# Designing a minibinder against archaeal UPF0292 protein GKB99_02060

How does a small helical protein grip a surface that is both oily and charged? This site on the archaeal UPF0292 protein GKB99_02060 mixes leucines, alanines and aromatic rings with lysine, arginine and glutamate. A binder has to cover the nonpolar parts without stranding polar groups away from water. All structures and binding outcomes here are computed, and none is measured.

Target sequence: MEDSDRLLKIEQIICEIKDLSSEGAVIIVEGKKDREALKELGISDRILLASSFPLLNFAEDVSRKTNKAIIITDWDSRGEKIAKNISAYLRASGTKPNNLIRNKIKKLVQKEIKDVEGLSGYVNKLRVEVYNQHYP

Starting 73-residue binder: MSELDRYLSANDSPLSRKAKRWIDQEAARSGGPPRLTAAFLDSVVAAYLDETDDDGDEEFIVFMAKLYRELRA

Structure prediction before any mutation:
């Protein structure tokens, strides 16, 4: 996949996240640095951190706030397990989990980064590389 | 745990037997029967996920979440 196609697909996913958030979805990440990476990409609203409480209590608190949640955890083994766990807890509480967004990003970035914290740096690197490819 | 045992007996299934096995195993690791708290159930689920590399046991996690909700009420 060419860098320009990859960047375009990532930019489309960022827009999709913003659209879902404007429609009431919350975004769940693991920690503060993950939230900062999303903010650098223009995703600043409705981000909740899963790092501070038992995941069971966290998911119930989320379900009181929203019917929809986008789960964006790291793409390593631990992040996959957290996503599976939170998704099941949310579903049990009546909140619809969205892992599709996370999986779309994973397919585009997993060879280069394993964590959400690194996403903004990677996207910025792609922007520079695509610019340089058009400026010989 | 006696309230837990009554619930699992009244809802006997492969999932309820699995839940009892994993709860008992985690309780033994913590040095005795704990209260059925959210933190304890998270540790049960975490232990389960660490030992299983399987795609599909979301059913178990959902069962554990429902178990917690039923017994805390």
């Amino acid at each position: 996949m060419e860098d320009s196609d990859r960047l375009l697909k990532i930019e489309q996913i960022i827009c999709e996240i913003k659209d879902l958030s404007s429609e009431g979805a919350v975004i769940i990440v693991e920690g503060k640095k993950d939230r900062e990476a999303l903010k650098e990409l223009g995703i600043s609203d409705r981000i909740l951190l899963a790092s501070s409480f038992p995941l069971l209590n966290f998911a119930e608190d989320v379900s009181r706030k929203t019917n929809k949640a986008i789960i964006i955890t790291d793409w390593d083994s631990r992040g996959e397990k957290i996503a599976k766990n939170i998704s099941a807890y949310l579903r049990a509480s009546g909140t619809k989990p969205n892992n599709l967004i996370r999986n779309k990003i994973k397919k585009l970035v997993q060879k280069e980064i394993k964590d959400v914290e690194g996403l903004s740096g990677y996207v910025n690197k792609l922007r520079v590389e695509v610019y340089n490819q058009h400026y010989p | 745990m006696s309230e837990l045992d009554r619930y699992l007996s009244a809802n006997d299934s492969p999932l309820s037997r699995k839940a009892k096995r994993w709860i008992d195993q985690e309780a033994a690791r913590s040095g005795g029967p704990p209260r059925l708290t959210a933190a304890f159930l998270d540790s049960v689920v975490a232990a389960y996920l660490d030992e299983t590399d399987d795609d599909g046991d979301e059913e178990f996690i959902v069962f554990m979440a429902k178990l917690y909700r039923e017994l805390r009420a």

Each round makes its replacements in the best design so far and is compared with it.

## Round 1: R72K

Binder Arg72, in a loop, forms a salt bridge with target Glu60. Does R72K compromise predicted binding?

Result: No, it roughly matches the starting design, which stays. Lysine keeps the bridge, though binder Arg69 loses its hydrogen bond to target Ser93. Either positive side chain seems to serve.

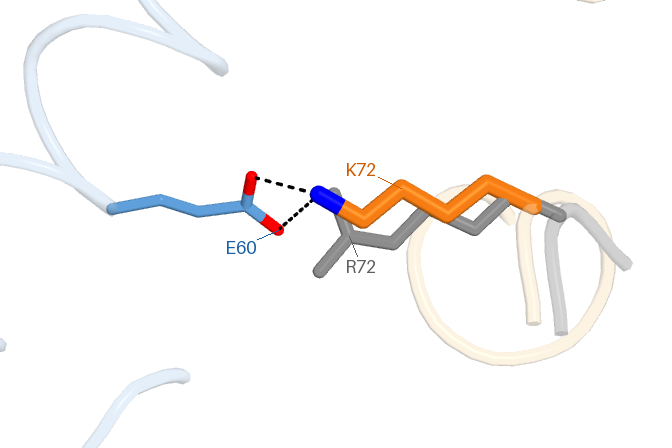
R72K beside target Glu60, with the old side chain gray, the new one orange and target residues blue. Only one of the repeated predictions is pictured each time, with dashes for its possible hydrogen bonds; some don't hold up in repeat predictions, and the text doesn't count them.

## Round 2: L49A/E58L

Binder Leu49 rests against target Lys81, while binder Glu58 touches target Ala88 and forms a salt bridge with Arg91. Going by the prediction, would I regret ordering L49A/E58L?

Result: Probably; modelled binding gets far worse, and both are dropped. No reliable bound structure emerges. Lost nonpolar bulk or lost charge could be responsible, but the pair cannot separate them.

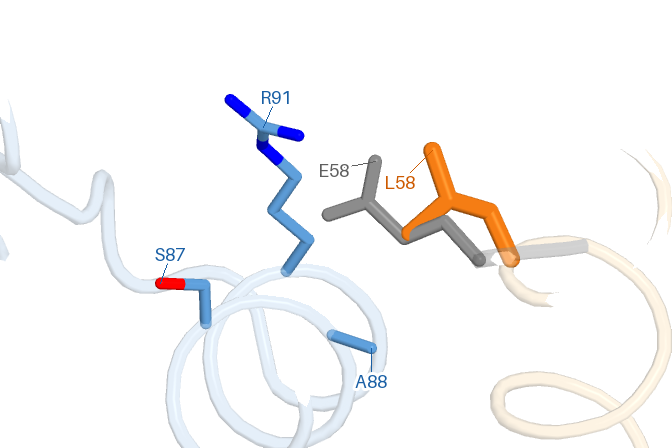
E58L with target Ser87, Ala88 and Arg91.

## Round 3: D42E

Binder Asp42, in helix 3, lies against target Pro54 and Leu55 and hydrogen-bonds to Tyr89 and the backbone of Leu55 and Leu56. Would D42E be a step backward?

Result: Yes, predicted binding worsens greatly, so aspartate stays. Glutamate keeps the packing and the bond to target Leu55 but loses those to Leu56 and Tyr89. The charge is unchanged, so the extra carbon probably misplaces the carboxylate.

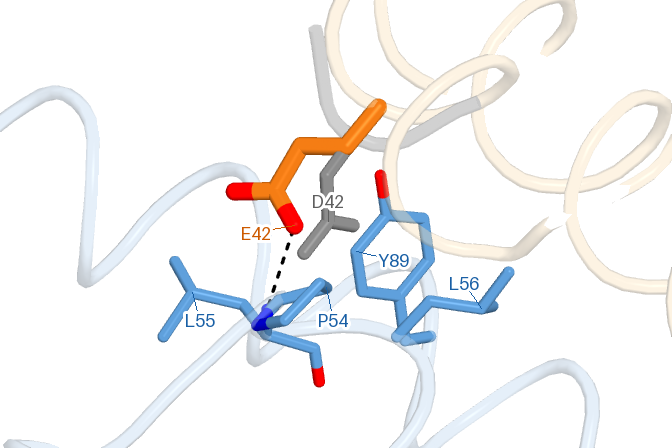
D42E with target Pro54, Leu55, Leu56 and Tyr89.

## Round 4: I61V

Binder Ile61, in helix 4, sits against target Ala88 and Tyr89. Does I61V compromise binding in the model?

Result: Yes, predicted binding is weaker, and isoleucine stays. Valine touches the same residues, but binder Glu58 and Val62 lose contact with target Ala88, and binder Leu49 with target Lys81. Removing a methyl group may unsettle the surrounding fit.

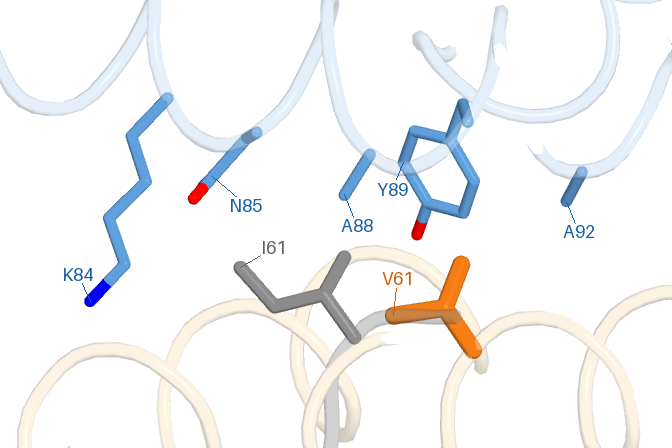
I61V with target Lys84, Asn85, Ala88, Tyr89 and Ala92.

## Round 5: A38K

Binder Ala38, in helix 3, nestles against target Pro54 and Leu56. Is A38K an order I'd expect to regret?

Result: Probably; predicted binding falls sharply, and alanine stays. The model cannot place the binder with confidence. A long, charged side chain may fit poorly where a methyl group meets nonpolar surface.

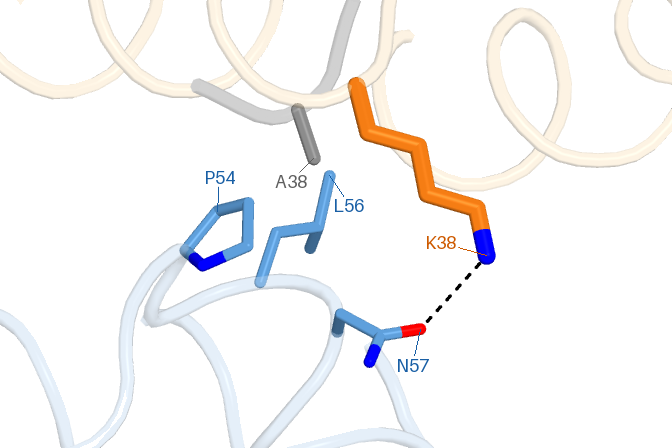
A38K with target Pro54, Leu56 and Asn57.

## Round 6: A39E

Binder Ala39, in helix 3, only grazes target Pro54. Would A39E set this binder back?

Result: No, it is a predicted step forward and is carried on. Glutamate lies against target Pro54, and binder Tyr68 gains a hydrogen bond to target Asn57. The longer side chain's carbons may cover the proline while its charge stays in water.

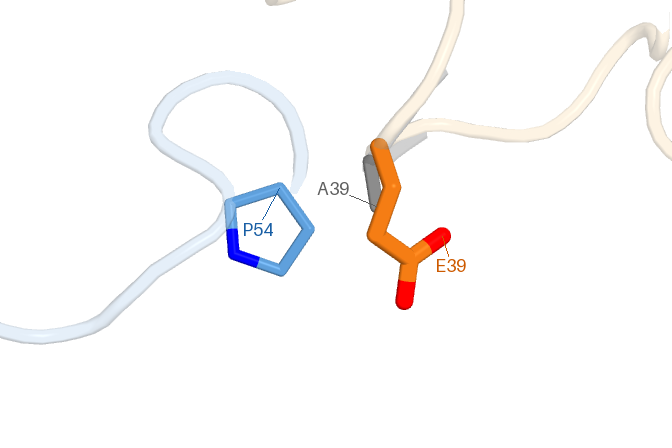
A39E beside target Pro54.

## Round 7: L41I

Binder Leu41, also in helix 3, makes only glancing contact with target Leu56 and Tyr89. Does L41I compromise modelled binding?

Result: No, it is a predicted improvement and joins A39E. Isoleucine settles against target Leu56, although the bond from binder Tyr68 to target Asn57 disappears. Branching nearer the backbone probably puts the same nonpolar bulk in a more useful place.

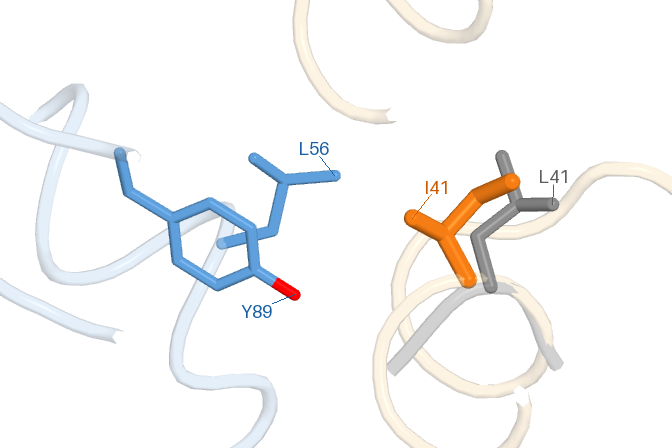
L41I with target Leu56 and Tyr89.

## Round 8: A38R

Binder Ala38 still touches target Pro54 and Leu56. Would the prediction make me regret ordering A38R?

Result: Probably; computed binding gets worse, so alanine stays. Arginine keeps both contacts, reaches target Asn57 and forms a salt bridge with Glu60. These gains do not explain the decline, which may reflect the cost of confining a large, flexible side chain.

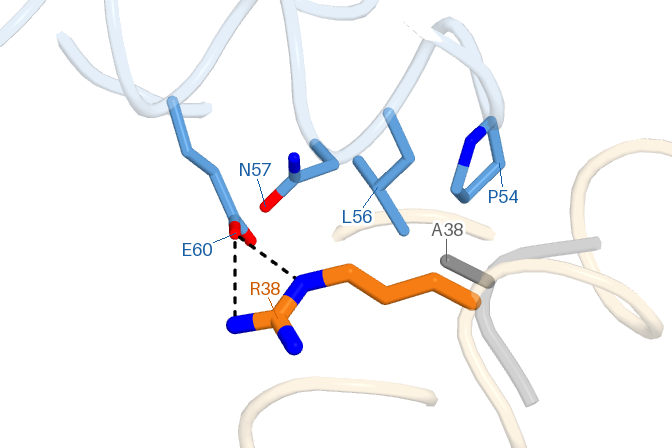
A38R with target Pro54, Leu56, Asn57 and Glu60.

## Round 9: D42A

Binder Asp42 touches target Pro54 and Leu55 and hydrogen-bonds to Tyr89 and the backbone of Leu55 and Leu56. Would D42A be a step backward?

Result: Yes, predicted binding is far worse, and the replacement is discarded. No dependable complex is found. Alanine's side chain cannot accept hydrogen bonds, which suggests that the carboxylate anchors the binder.

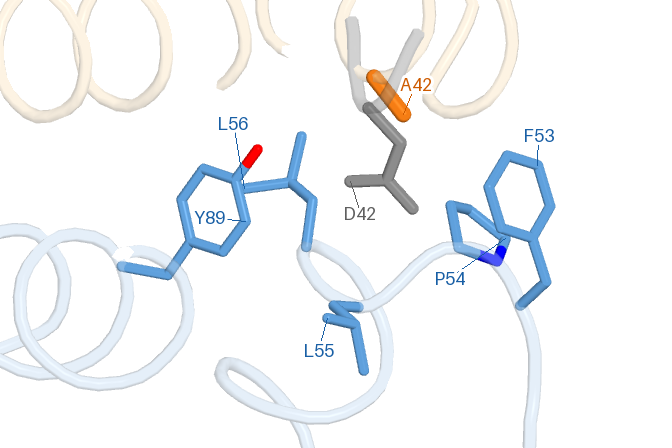
D42A with target Phe53, Pro54, Leu55, Leu56 and Tyr89.

## Round 10: A38Y/E39F

Binder Ala38 meets target Pro54 and Leu56, while binder Glu39 only brushes Pro54 in the current model. Does A38Y/E39F compromise binding relative to the best design so far?

Result: Yes, predicted binding is worse, and neither is kept. Tyrosine adds contact with target Asn57 and a hydrogen bond to Glu60, and phenylalanine meets target Phe53. These contacts do not account for the loss, and either ring could be responsible.

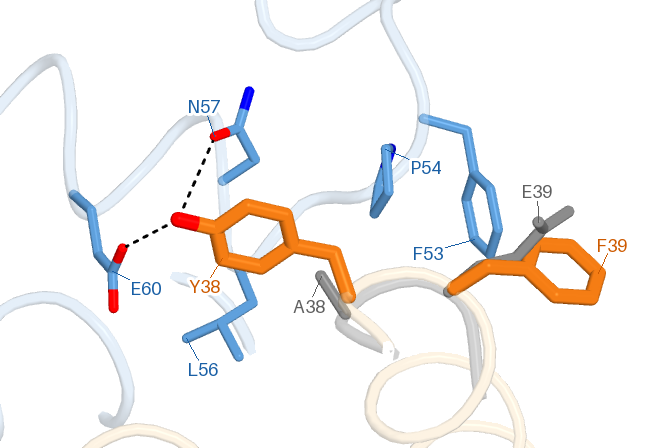
A38Y/E39F with target Phe53, Pro54, Leu56, Asn57 and Glu60.

## Round 11: A38S/D42H

Binder Ala38 covers target Pro54 and Leu56, and binder Asp42 bonds to the target's backbone and Tyr89. Is A38S/D42H something I'd expect to regret ordering?

Result: Probably; predicted binding is much worse, and both are dropped. Serine trades alanine's packing for a hydrogen bond to target Asn57. Histidine keeps the bond to target Tyr89 but none to the backbone. That echoes the other losses at binder position 42, though serine may contribute.

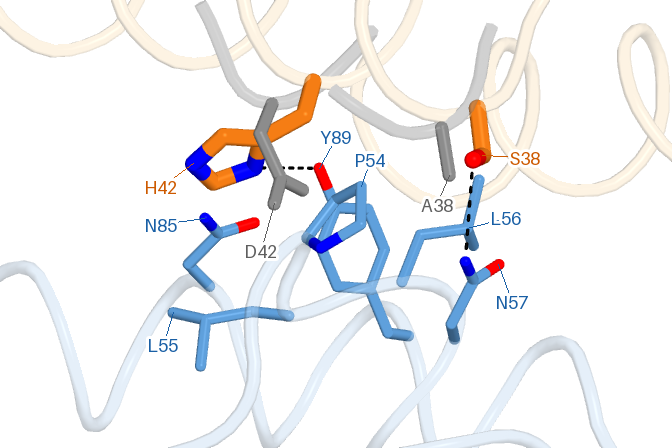
A38S/D42H with target Pro54, Leu55, Leu56, Asn57, Asn85 and Tyr89.

## Round 12: S30Q/E58D

Binder Ser30, in helix 2, has no lasting target contact. Binder Glu58, in helix 4, touches target Ala88 and pairs with Arg91. Would S30Q/E58D be a step backward?

Result: No, predicted binding improves, and both are carried forward. Binder Gln30 makes no steady contact either. Binder Asp58 forms a salt bridge with target Lys84, which binder Asp57 gives up. Binder Glu59 takes over target Arg91, and the backbone of binder Gly56 bonds to target Lys84. This reshuffling of charges plausibly helps, but neither replacement is tested alone.

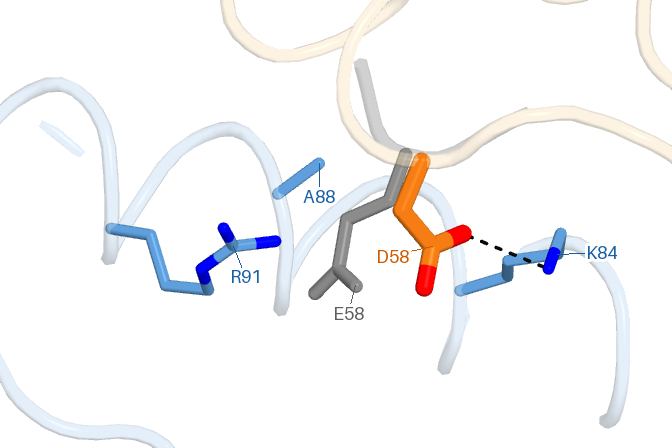
E58D with target Lys84, Ala88 and Arg91.

## Round 13: R69K

Binder Arg69, in helix 4, hydrogen-bonds to the backbone of target Ala92. Does R69K compromise predicted binding?

Result: No, it about matches the best design so far, so arginine stays. Lysine keeps that bond, adds one to target Ser93 and touches Glu60. Either long hydrogen-bond donor appears adequate.

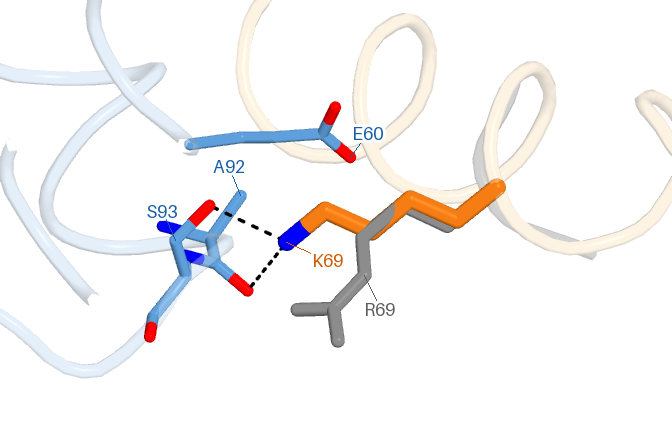
R69K with target Glu60, Ala92 and Ser93.

## Round 14: D58E/A65M

Binder Asp58 pairs with target Lys84, and binder Ala65, in helix 4, faces target Tyr89. Would I expect to regret ordering D58E/A65M?

Result: Not really; predicted binding is about the same, and neither is adopted. Glutamate gives up the bridge to target Lys84 and leans on Arg91, while methionine touches target Tyr89 and Glu60. Binder Ala38 loses contact with target Leu56. Gains and losses may cancel.

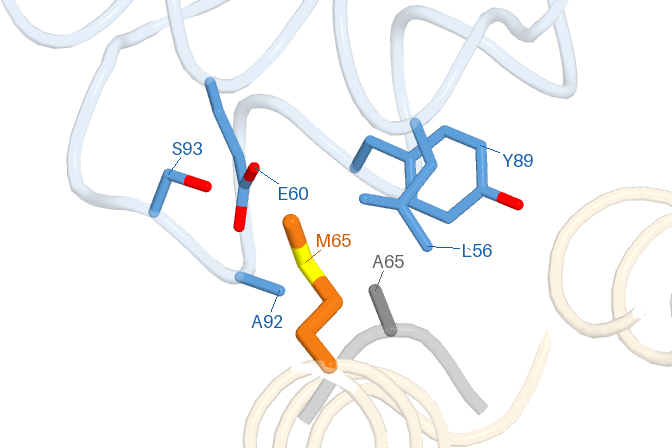
A65M with target Leu56, Glu60, Tyr89, Ala92 and Ser93.

## Round 15: A38Y/R72L

Binder Ala38 sits on target Pro54 and Leu56, and binder Arg72 pairs with target Glu60. Would A38Y/R72L set this binder back?

Result: Yes, predicted binding worsens greatly, and both are discarded. The binder shifts: tyrosine touches only target Pro54, and leucine finds no stable partner. Binder Ile41 leaves target Leu56, and binder Asp42 loses its bond to the backbone of target Leu55. Added bulk and a missing salt bridge may both contribute.

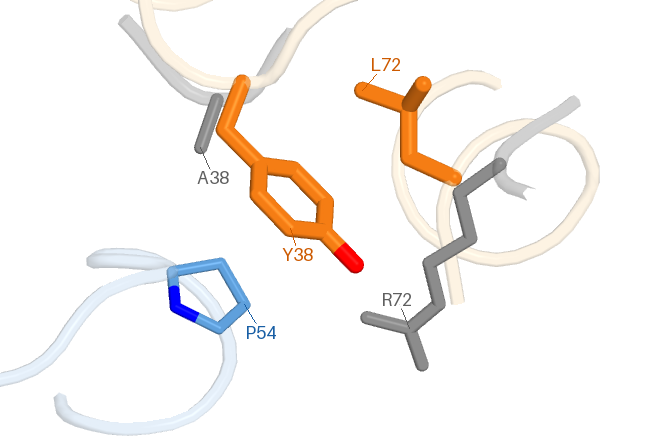
A38Y/R72L near target Pro54, with the old binder laid onto the new pose.

## Round 16: G56A

Binder Gly56, in a loop, hydrogen-bonds through its backbone to target Lys84. Does G56A compromise modelled binding?

Result: No, it is a predicted match, and glycine stays. Alanine touches target Lys84 in place of that bond, while binder Asp58 keeps its salt bridge but loses its packing there. The exchange seems roughly even.

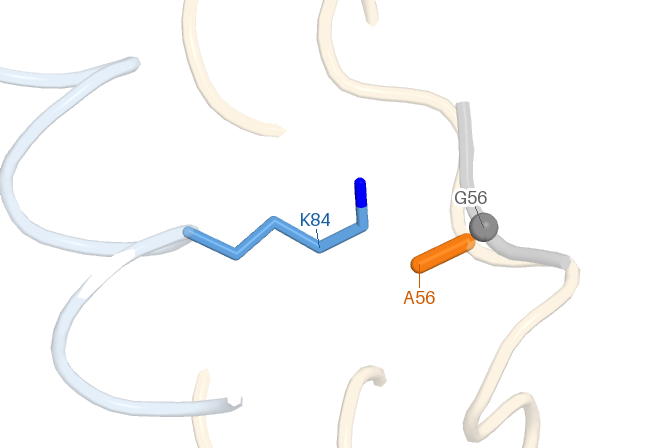
G56A beside target Lys84.

## The best design overall

The design from round 12 carries S30Q/A39E/L41I/E58D. It is predicted to bind far better than the start, with a confidently modelled interface.

Final sequence: MSELDRYLSANDSPLSRKAKRWIDQEAARQGGPPRLTAEFIDSVVAAYLDETDDDGDDEFIVFMAKLYRELRA

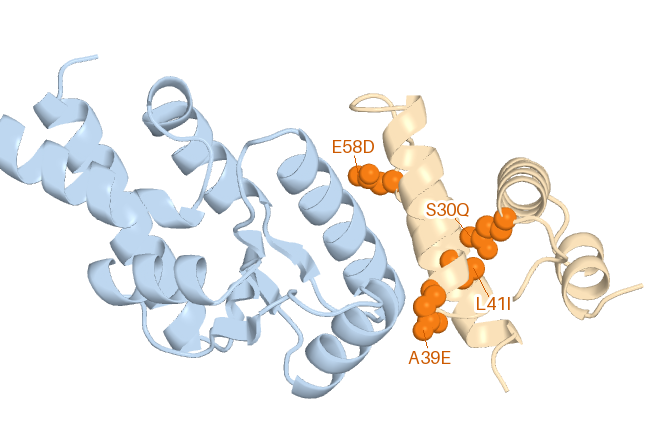
The whole final complex, with the target pale blue, the binder pale orange and side chains that differ from the start as orange spheres.

## What does this target want from a binder?

Above all, the predictions favor aspartate at binder position 42, where it reaches target Tyr89 and the backbone of Leu55 and Leu56. Around it, they favor alanine at binder position 38, glutamate at 39 and isoleucine at 41, covering target Pro54 and Leu56. Isoleucine at binder position 61 fits target Ala88 and Tyr89 better than valine.

The best model also sets binder Asp50, Asp58 and Glu59 against target Lys81, Lys84 and Arg91, respectively, with binder Leu49 lying along those lysines. Arginine and lysine serve about equally at binder position 69, facing the backbone of target Ala92, and at binder position 72, facing target Glu60.

The predictions argue against lengthening or removing binder Asp42, enlarging Ala38, trimming Ile61, or stripping Leu49's bulk and position 58's charge together. They reward a close fit, and extra contacts alone do not guarantee one.